The target is a toxin from Pseudomonadota, possibly a single domain of it.

Target sequence: MRDIHHSQAAKSDLVDIWVETDRQWGEAQADRYLDDIDRALKGLIANPQMGSDCSDLLQGARKLITGRHLVFYEVDPDRIFVIRVLHQSMDVPRHLRSS

Starting nanobody, numbered sequentially along the chain: EVQLAESGGGLVEPGGSLRLSCAASGRPRKFLLMGWGRQAPGKQRELVATIMRTKMTWYVDSVKGRFTISRDNAKNTVYLQMNSLKPEDTAVYYCNALPLQSSGGLEESWGQGTQVTVSS

The two are predicted to dock like this:
Amino acid sequence: MRDIHHSQAAKSDLVDIWVETDRQWGEAQADRYLDDIDRALKGLIANPQMGSDCSDLLQGARKLITGRHLVFYEVDPDRIFVIRVLHQSMDVPRHLRSS
Amino acid sequence: EVQLAESGGGLVEPGGSLRLSCAASGRPRKFLLMGWGRQAPGKQRELVATIMRTKMTWYVDSVKGRFTISRDNAKNTVYLQMNSLKPEDTAVYYCNALPLQSSGGLEESWGQGTQVTVSS
């Protein structure tokens, strides 16, 4: 059974998302928004192919939309590896290559 | 300034269990991340487990499946349940916290550590 692993960059992305959401809409909304992201990530355990293929941006990667963010991940035999969590308005190729 | 107080360390036989606790006091009183690191003799300190205020967790591979991190946001307390302990888990375990700050600077705090020894 697979579990969820996060890159260091993805952990930093999630911290940044919480901080920005808190700044704009407060703690309760920041908590709810990250709970939504976490729920979406856990859904990948049961359905790893839920996201769309994005190998054109990063070989072997898939993309899942959650809220206003894109979760980039890989499906390995024993894990779901979260590469990045980027706002949908970001220059995705640039941020994805620098992770 | 925040102070982190670890407890629950001790001597245990291989295969045994321990539960570490860490309570935060002082200021600040809210933490985005809380967690645990460990340092074995002659080695660099490594992060072991981290938990976000939303309860999302991260573990180093060597403890995954054996250790469980949890936190009580109301008590500003983080816990580490350590099961199936091995001699290689022997280390000083340090509590770690990343506070919320209104000015945008986030600085980690570390506790004084609690010894965990796993030996026959």

All structures and binding outcomes below are computed predictions, not measurements.

## Mutant 1

T54R/K55R is predicted to be strongly affinity-enhancing. In the binder's CDR2, T54 originally rests against target D31 and L34, while K55 makes no lasting contact. R54 keeps D31, and both arginines form salt bridges with target D35. Reaching another carboxylate on this acidic helical surface probably explains the gain, though the two contributions cannot be separated. This mutant becomes the parent sequence.

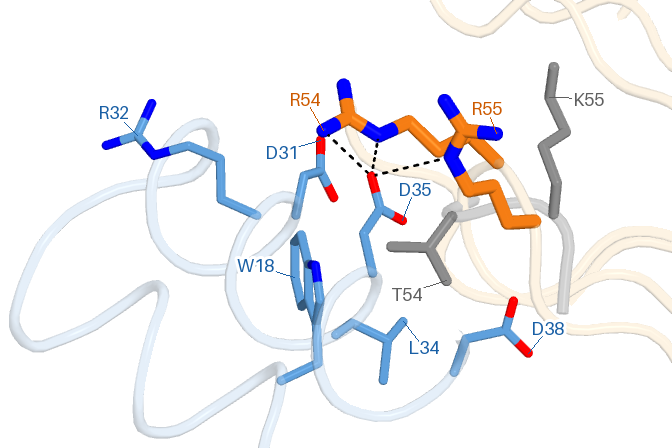
T54R/K55R near target D31, L34 and D35, with old side chains gray, new ones orange and target residues blue. Throughout, dashed lines are the polar contacts of just the one model drawn; the text follows the consensus of the predictions, so the two can differ.

## Mutant 2

With L32I/M52Y/R53A introduced, predicted affinity falls sharply. In CDR1, I32 keeps leucine's contacts with target V15 and W18. Y52 hydrogen-bonds to target H6 but gives up methionine's hydrophobic contacts with V15 and L34. A53 loses arginine's salt bridges to target E27 and D31 and only grazes W18. The two CDR2 changes are the likelier causes, and the parent sequence stays.

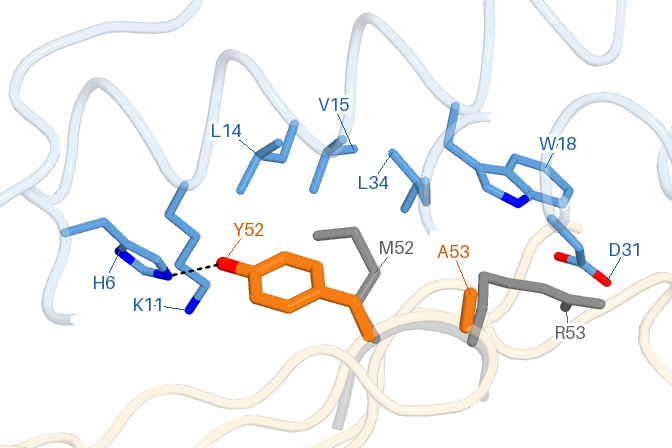
M52Y and R53A with target H6, L14, V15, W18, D31 and L34.

## Mutant 3

The M52Y/R55H variant is modelled to bind far less tightly than the parent sequence. Of methionine's target partners, L14, V15 and L34, Y52 retains only L34. H55 trades the salt bridge to target D35 for contact with D38, and the binder shifts on the target. Tyrosine at 52 is common to this loss and the previous one, suggesting that a rigid ring fits poorly here.

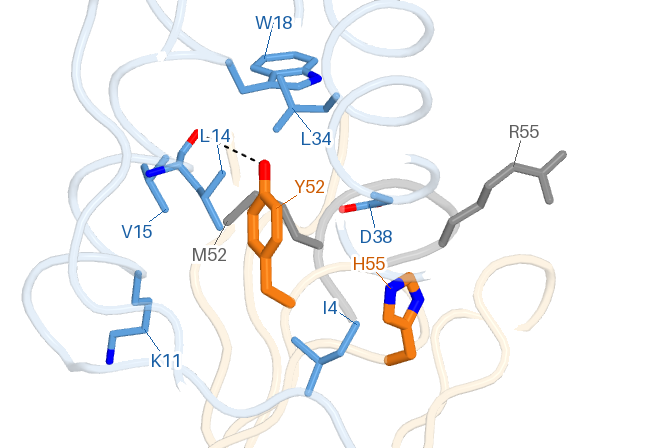
M52Y/R55H with target L14, V15, L34 and D38.

## Mutant 4

A binder carrying L32R/R54W is expected to underperform the parent sequence badly. No reliable binding geometry emerges, so any explanation rests on the old contacts. R32 would bring a charge to the hydrophobic patch at target V15 and W18, and W54 cannot form a salt bridge with target D35. Either could be costly.

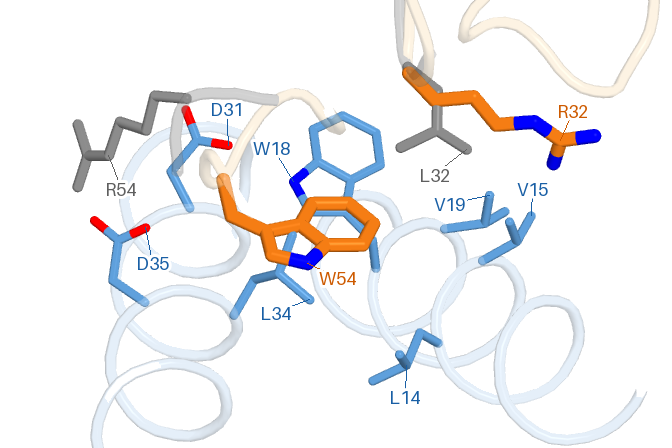
L32R/R54W laid onto the parent pose, near target V15, W18, D31 and D35.

## Mutant 5

Introduced into the parent sequence, M52K/R53K/L100F produces a large predicted loss in binding. Again the model cannot place the binder with confidence. K52 would put a charge among target L14, V15 and L34, a plausible liability. K53 stays positive but lacks arginine's flat guanidinium group, and F100 enlarges a CDR3 residue that only skims target W18, V19 and D22.

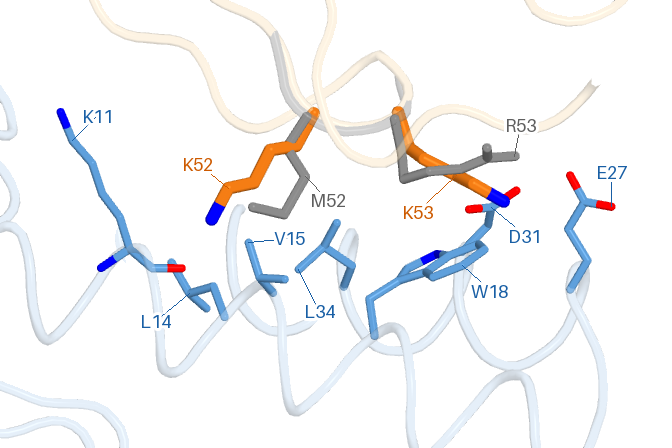
M52K and R53K laid onto the parent pose, near target L14, V15, E27, D31 and L34.

## Mutant 6

The prediction for L32V/R53G/M56I is a neutral change. V32 still meets target V15 and W18, while I56 keeps target L34 and D38 but loses L14. G53 gives up the salt bridges to target E27 and D31, and binder R54 loses its bridge to D35. A new salt bridge from binder K75 to target E27 may compensate. R53 is thus dispensable in this combination, which is not carried forward.

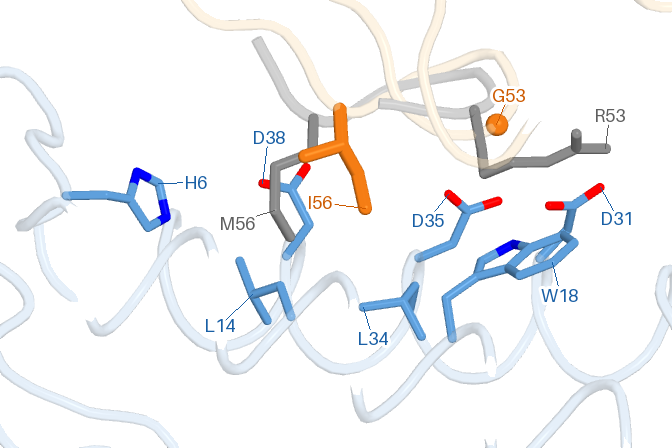
R53G and M56I with target L14, W18, D31, L34 and D38.

## Mutant 7

L32I/R54K/L100E is computed to be affinity-reducing. I32 preserves the contacts with target V15 and W18. K54 still touches target D31 but no longer pairs with D35, so positive charge alone does not reproduce arginine's interaction. E100 replaces a lightly engaged leucine with a carboxylate close to target D22. The missing salt bridge and this repulsion may both contribute.

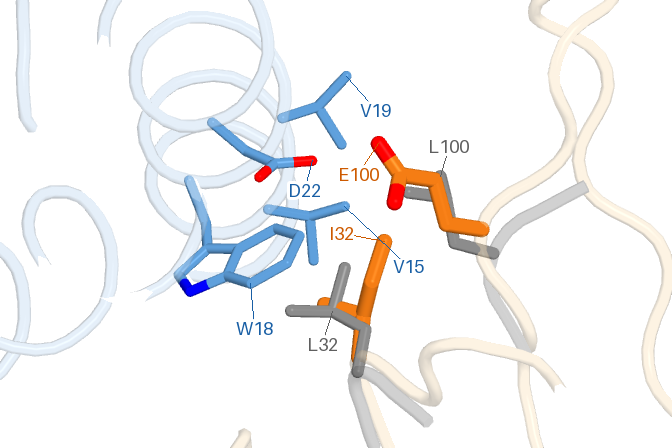
L32I and L100E with target V15, W18, V19 and D22.

## Mutant 8

With L32M/R53K in place, modelled affinity drops steeply. Both substitutions look conservative, yet no dependable pose is found. Methionine may fit target V15 and W18 less well than branched leucine, and lysine may not reproduce arginine's hold on target W18, E27 and D31. Since glycine is tolerated at 53 in mutant 6, the old contacts do not fully explain the loss.

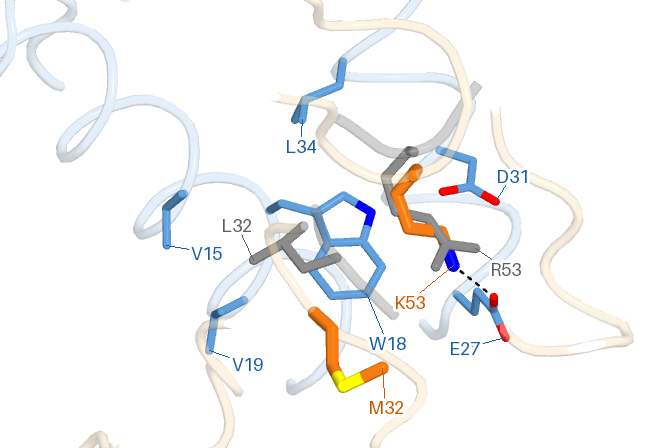
L32M/R53K with target V15, W18, E27 and D31.

## Mutant 9

The complex with the L32I/R55S/W58F variant is predicted to be tighter than that with the parent sequence. I32 holds target V15 and W18, and S55 replaces the salt bridge to target D35 with a hydrogen bond. F58 loses tryptophan's hydrogen bond to target H6 but still lies against H6 and K11. Binder L33 gains contacts with target K11 and V15, and binder T50 hydrogen-bonds to K11. Closer seating on this helix may explain the gain, which cannot be assigned to one substitution. All three enter the parent sequence.

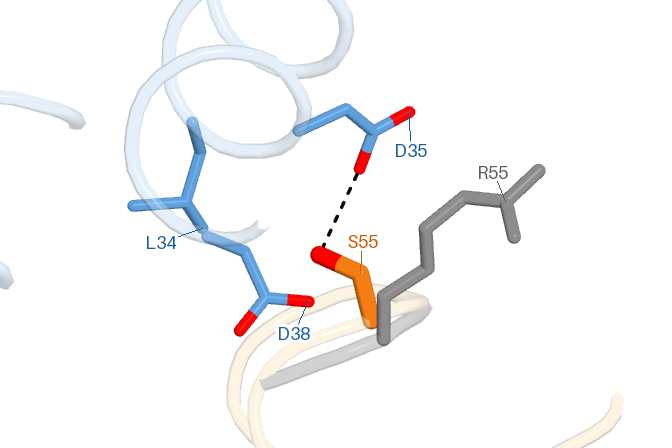
R55S with target L34, D35 and D38.

## Mutant 10

With R53Y/R54H/L98I included, the binder is expected to fall well short of the parent sequence. Y53 hydrogen-bonds to the backbone of target D31 and contacts L34 and D35, while H54 only brushes D35 and D38. The arginines' salt bridges to target E27, D31 and D35 disappear, I98 in CDR3 loses target V15, and the binder shifts. Removing both charges from this acidic surface is the likeliest cause.

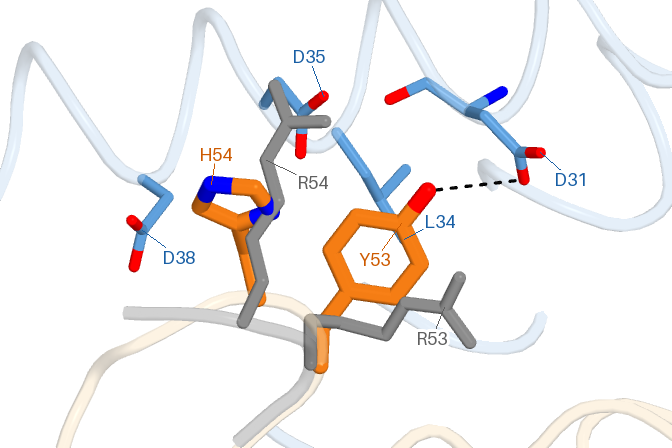
R53Y and R54H near target D31, L34, D35 and D38, with the old binder laid onto the new pose.

## Mutant 11

M52L/S55R produces no net change in predicted binding. L52 keeps target L14 and L34 but lets go of V15. R55 exchanges serine's hydrogen bond for a salt bridge to target D35, while also approaching the like-charged target R39, which may offset any benefit. The parent sequence is retained.

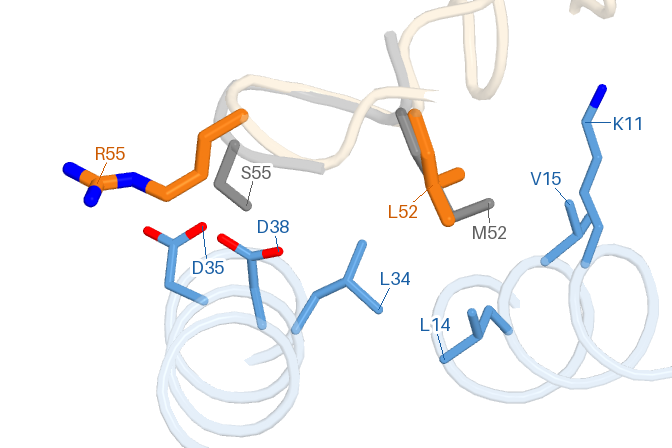
M52L/S55R with target L14, V15, L34 and D35.

## Mutant 12

P28K/M52L comes out as a neutral change in the model. Position 28, in CDR1, makes no sustained target contact as either proline or lysine. L52 again keeps target L14 and L34 while losing V15. With its companion substitution away from the interface, leucine appears to be a fair replacement for M52, though it offers no reason to switch.

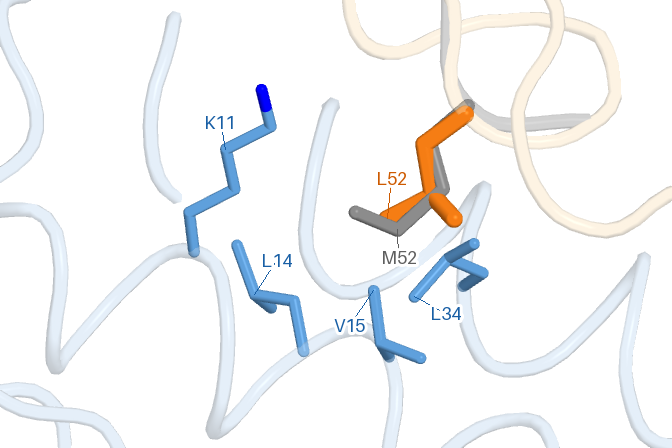
M52L with target K11, L14, V15 and L34.

## Mutant 13

R53V/R54Y/S55N is predicted to be strongly affinity-reducing. The model finds no convincing pose. In the parent sequence these three residues bond to target E27, D31 and D35, and none of the replacements can form a salt bridge. As in mutant 10, losing both arginines probably leaves the acidic surface without adequate partners.

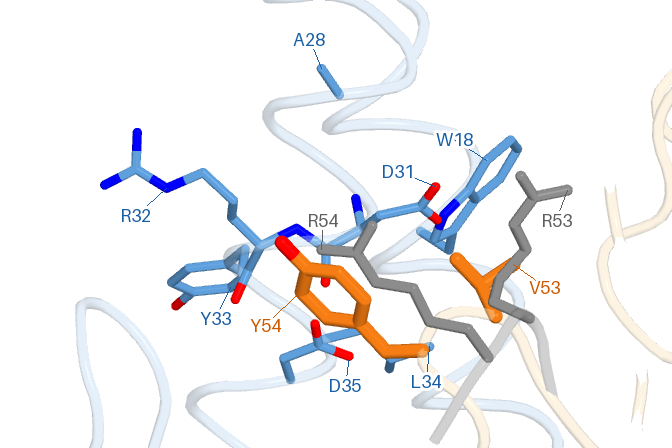
R53V and R54Y laid onto the parent pose, near target W18, D31, L34 and D35.

## Mutant 14

With I32D/L33M introduced, computed affinity falls a long way. D32 loses isoleucine's contacts with target V15 and W18, while M33 leaves V15 and scarcely reaches K11. The binder moves, and its T50 and F58 also lose target K11. A carboxylate is probably a poor match for the hydrophobic patch, although the effect of M33 is not separated here.

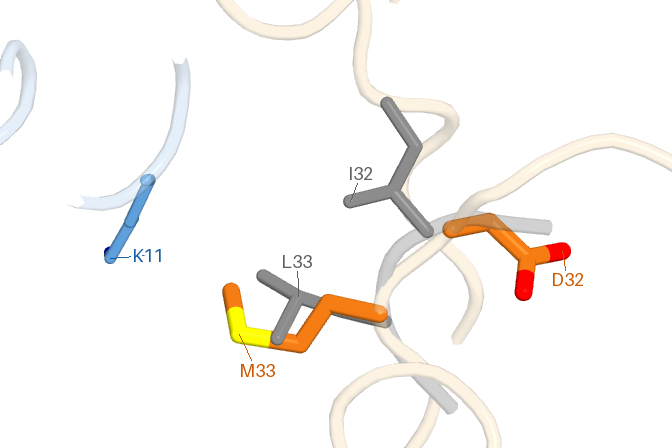
I32D/L33M and target K11, with the old binder laid onto the new pose.

## Mutant 15

The R54G/F58Y/L100V variant is modelled to bind much less tightly than the parent sequence. It has no trustworthy pose to inspect. G54 removes the side chain that engages target D31 and D35, Y58 adds a hydroxyl to the ring beside target H6 and K11, and V100 shortens the residue touching target V19. Earlier losses involving position 54 make glycine a suspect, without isolating it.

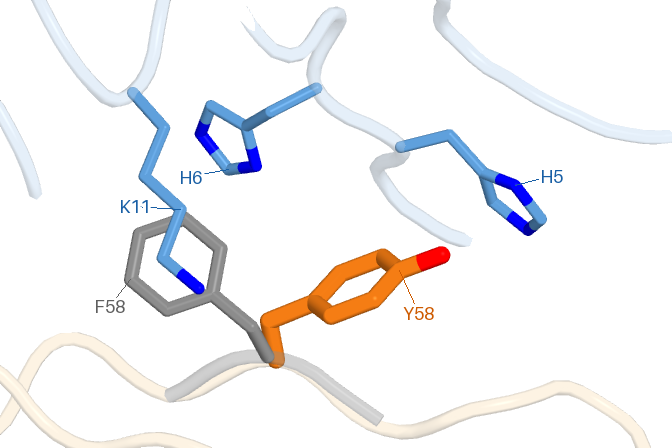
F58Y laid onto the parent pose, near target H5, H6 and K11.

## Mutant 16

A binder carrying L33F/R54K is expected to underperform the parent sequence. F33 keeps leucine's contacts with target K11 and V15, but K54 makes only glancing contact with target D31 and D35 and forms no salt bridge. This echoes mutant 7 and suggests that arginine's reach and multiple hydrogen-bond donors matter at 54.

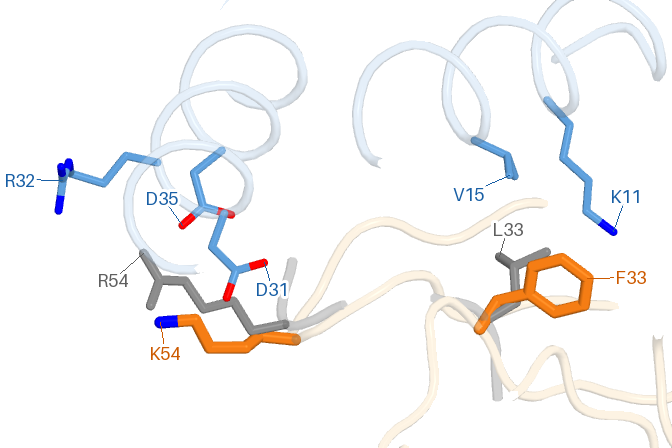
L33F/R54K with target K11, V15, D31 and D35.

## Mutant 17

Introduced into the parent sequence, L33M/M52L/S55R leaves predicted binding about the same. M33 loses target K11 and only grazes V15, L52 keeps target L14 and L34, and R55 touches target D35 without a salt bridge. Comparison with mutant 11 suggests that L33M costs little, pointing to I32D as the main problem in mutant 14.

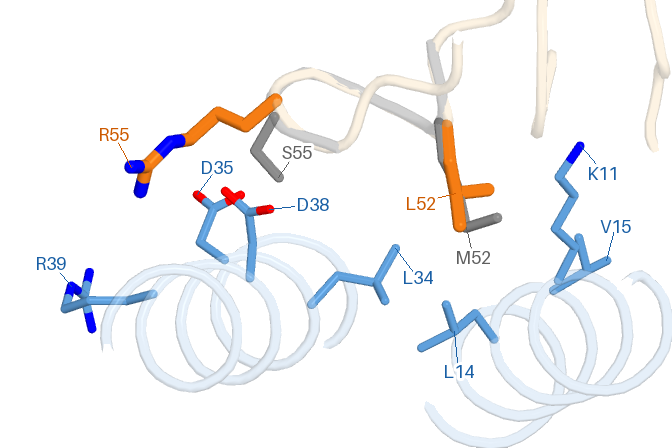
M52L and S55R with target L14, V15, L34, D35 and R39.

## Mutant 18

The computed verdict on S55R/L106F is neutral. R55 lies against target D35 without serine's hydrogen bond. In CDR3, F106 makes fuller contact with target V15 and V19 than leucine does, but binder L98 loses V15, so the hydrophobic contact may simply be redistributed. The parent sequence stays.

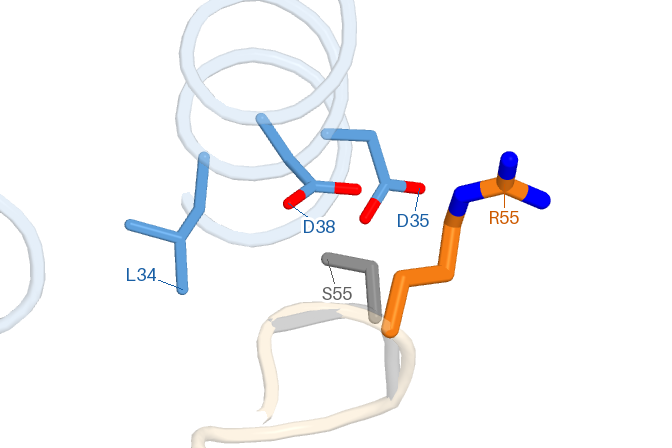
S55R with target L34, D35 and D38.

## Mutant 19

I32L/R53K/F58G is predicted to be strongly affinity-reducing. L32 keeps target W18 but loses V15. K53 bridges target D31 and D35 in place of E27 and D31, and leaves W18. G58 has no ring to set against target H6 and K11, and binder L33 also loses K11. Thinner packing across the interface probably accounts for the loss.

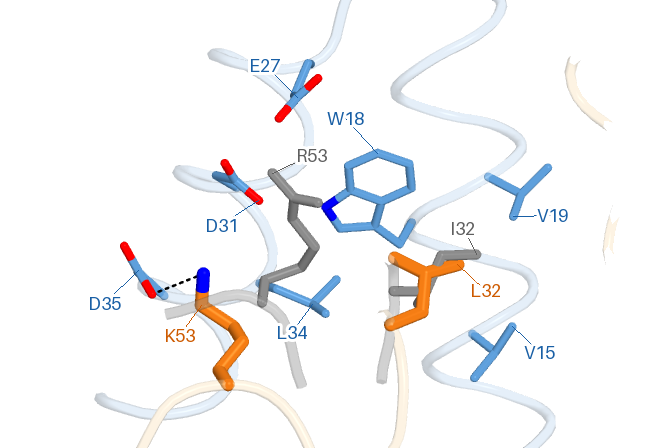
I32L and R53K with target V15, W18, E27, D31 and D35.

## The final design

The best design overall is mutant 9, which carries L32I/T54R/K55S/W58F relative to the start. It is predicted to bind far better than the starting nanobody, with a confidently modelled interface.

Final sequence: EVQLAESGGGLVEPGGSLRLSCAASGRPRKFILMGWGRQAPGKQRELVATIMRRSMTFYVDSVKGRFTISRDNAKNTVYLQMNSLKPEDTAVYYCNALPLQSSGGLEESWGQGTQVTVSS

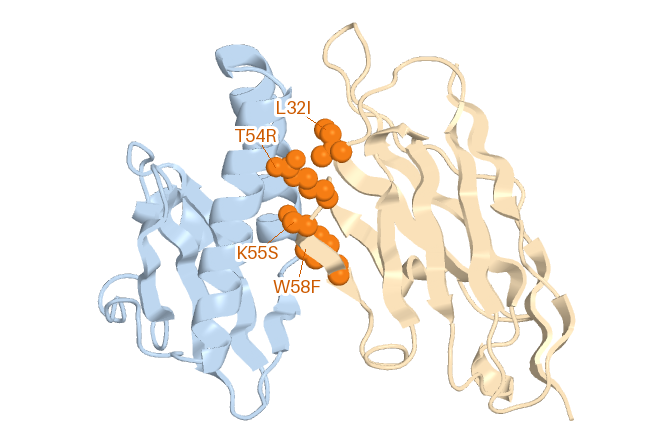
The final complex, with the target pale blue, the binder pale orange and side chains that differ from the start shown as orange spheres.

## What the predictions favor

The predictions favor arginines facing the target's acidic E27, D31 and D35. Binder R54 has the most consistent support: every mutant replacing it fares worse, even with lysine, although it is never changed alone. Arginine is also the safest choice at 53, where it contacts target W18 and L34 as well, though one combination tolerates glycine. Position 55 accepts serine or arginine beside target D35.

Against target L14, V15, W18 and L34, the predictions favor aliphatic side chains: isoleucine, leucine or valine at binder 32, methionine or leucine at 52, and methionine or isoleucine at 56. Phenylalanine or tryptophan at binder 58 covers target H6 and K11. The final interface also uses binder K30 against target D22, T50 against K11, K64 against D3, and leucines 33, 98 and 100 against V15 or V19, though these are little tested or untested.

Judging from combined substitutions, the changes to avoid are charges at binder 32 or 52, tyrosine at 52, lysine at 53 or 54, loss of both arginines, glycine at 58, and an acidic residue at 100 next to target D22.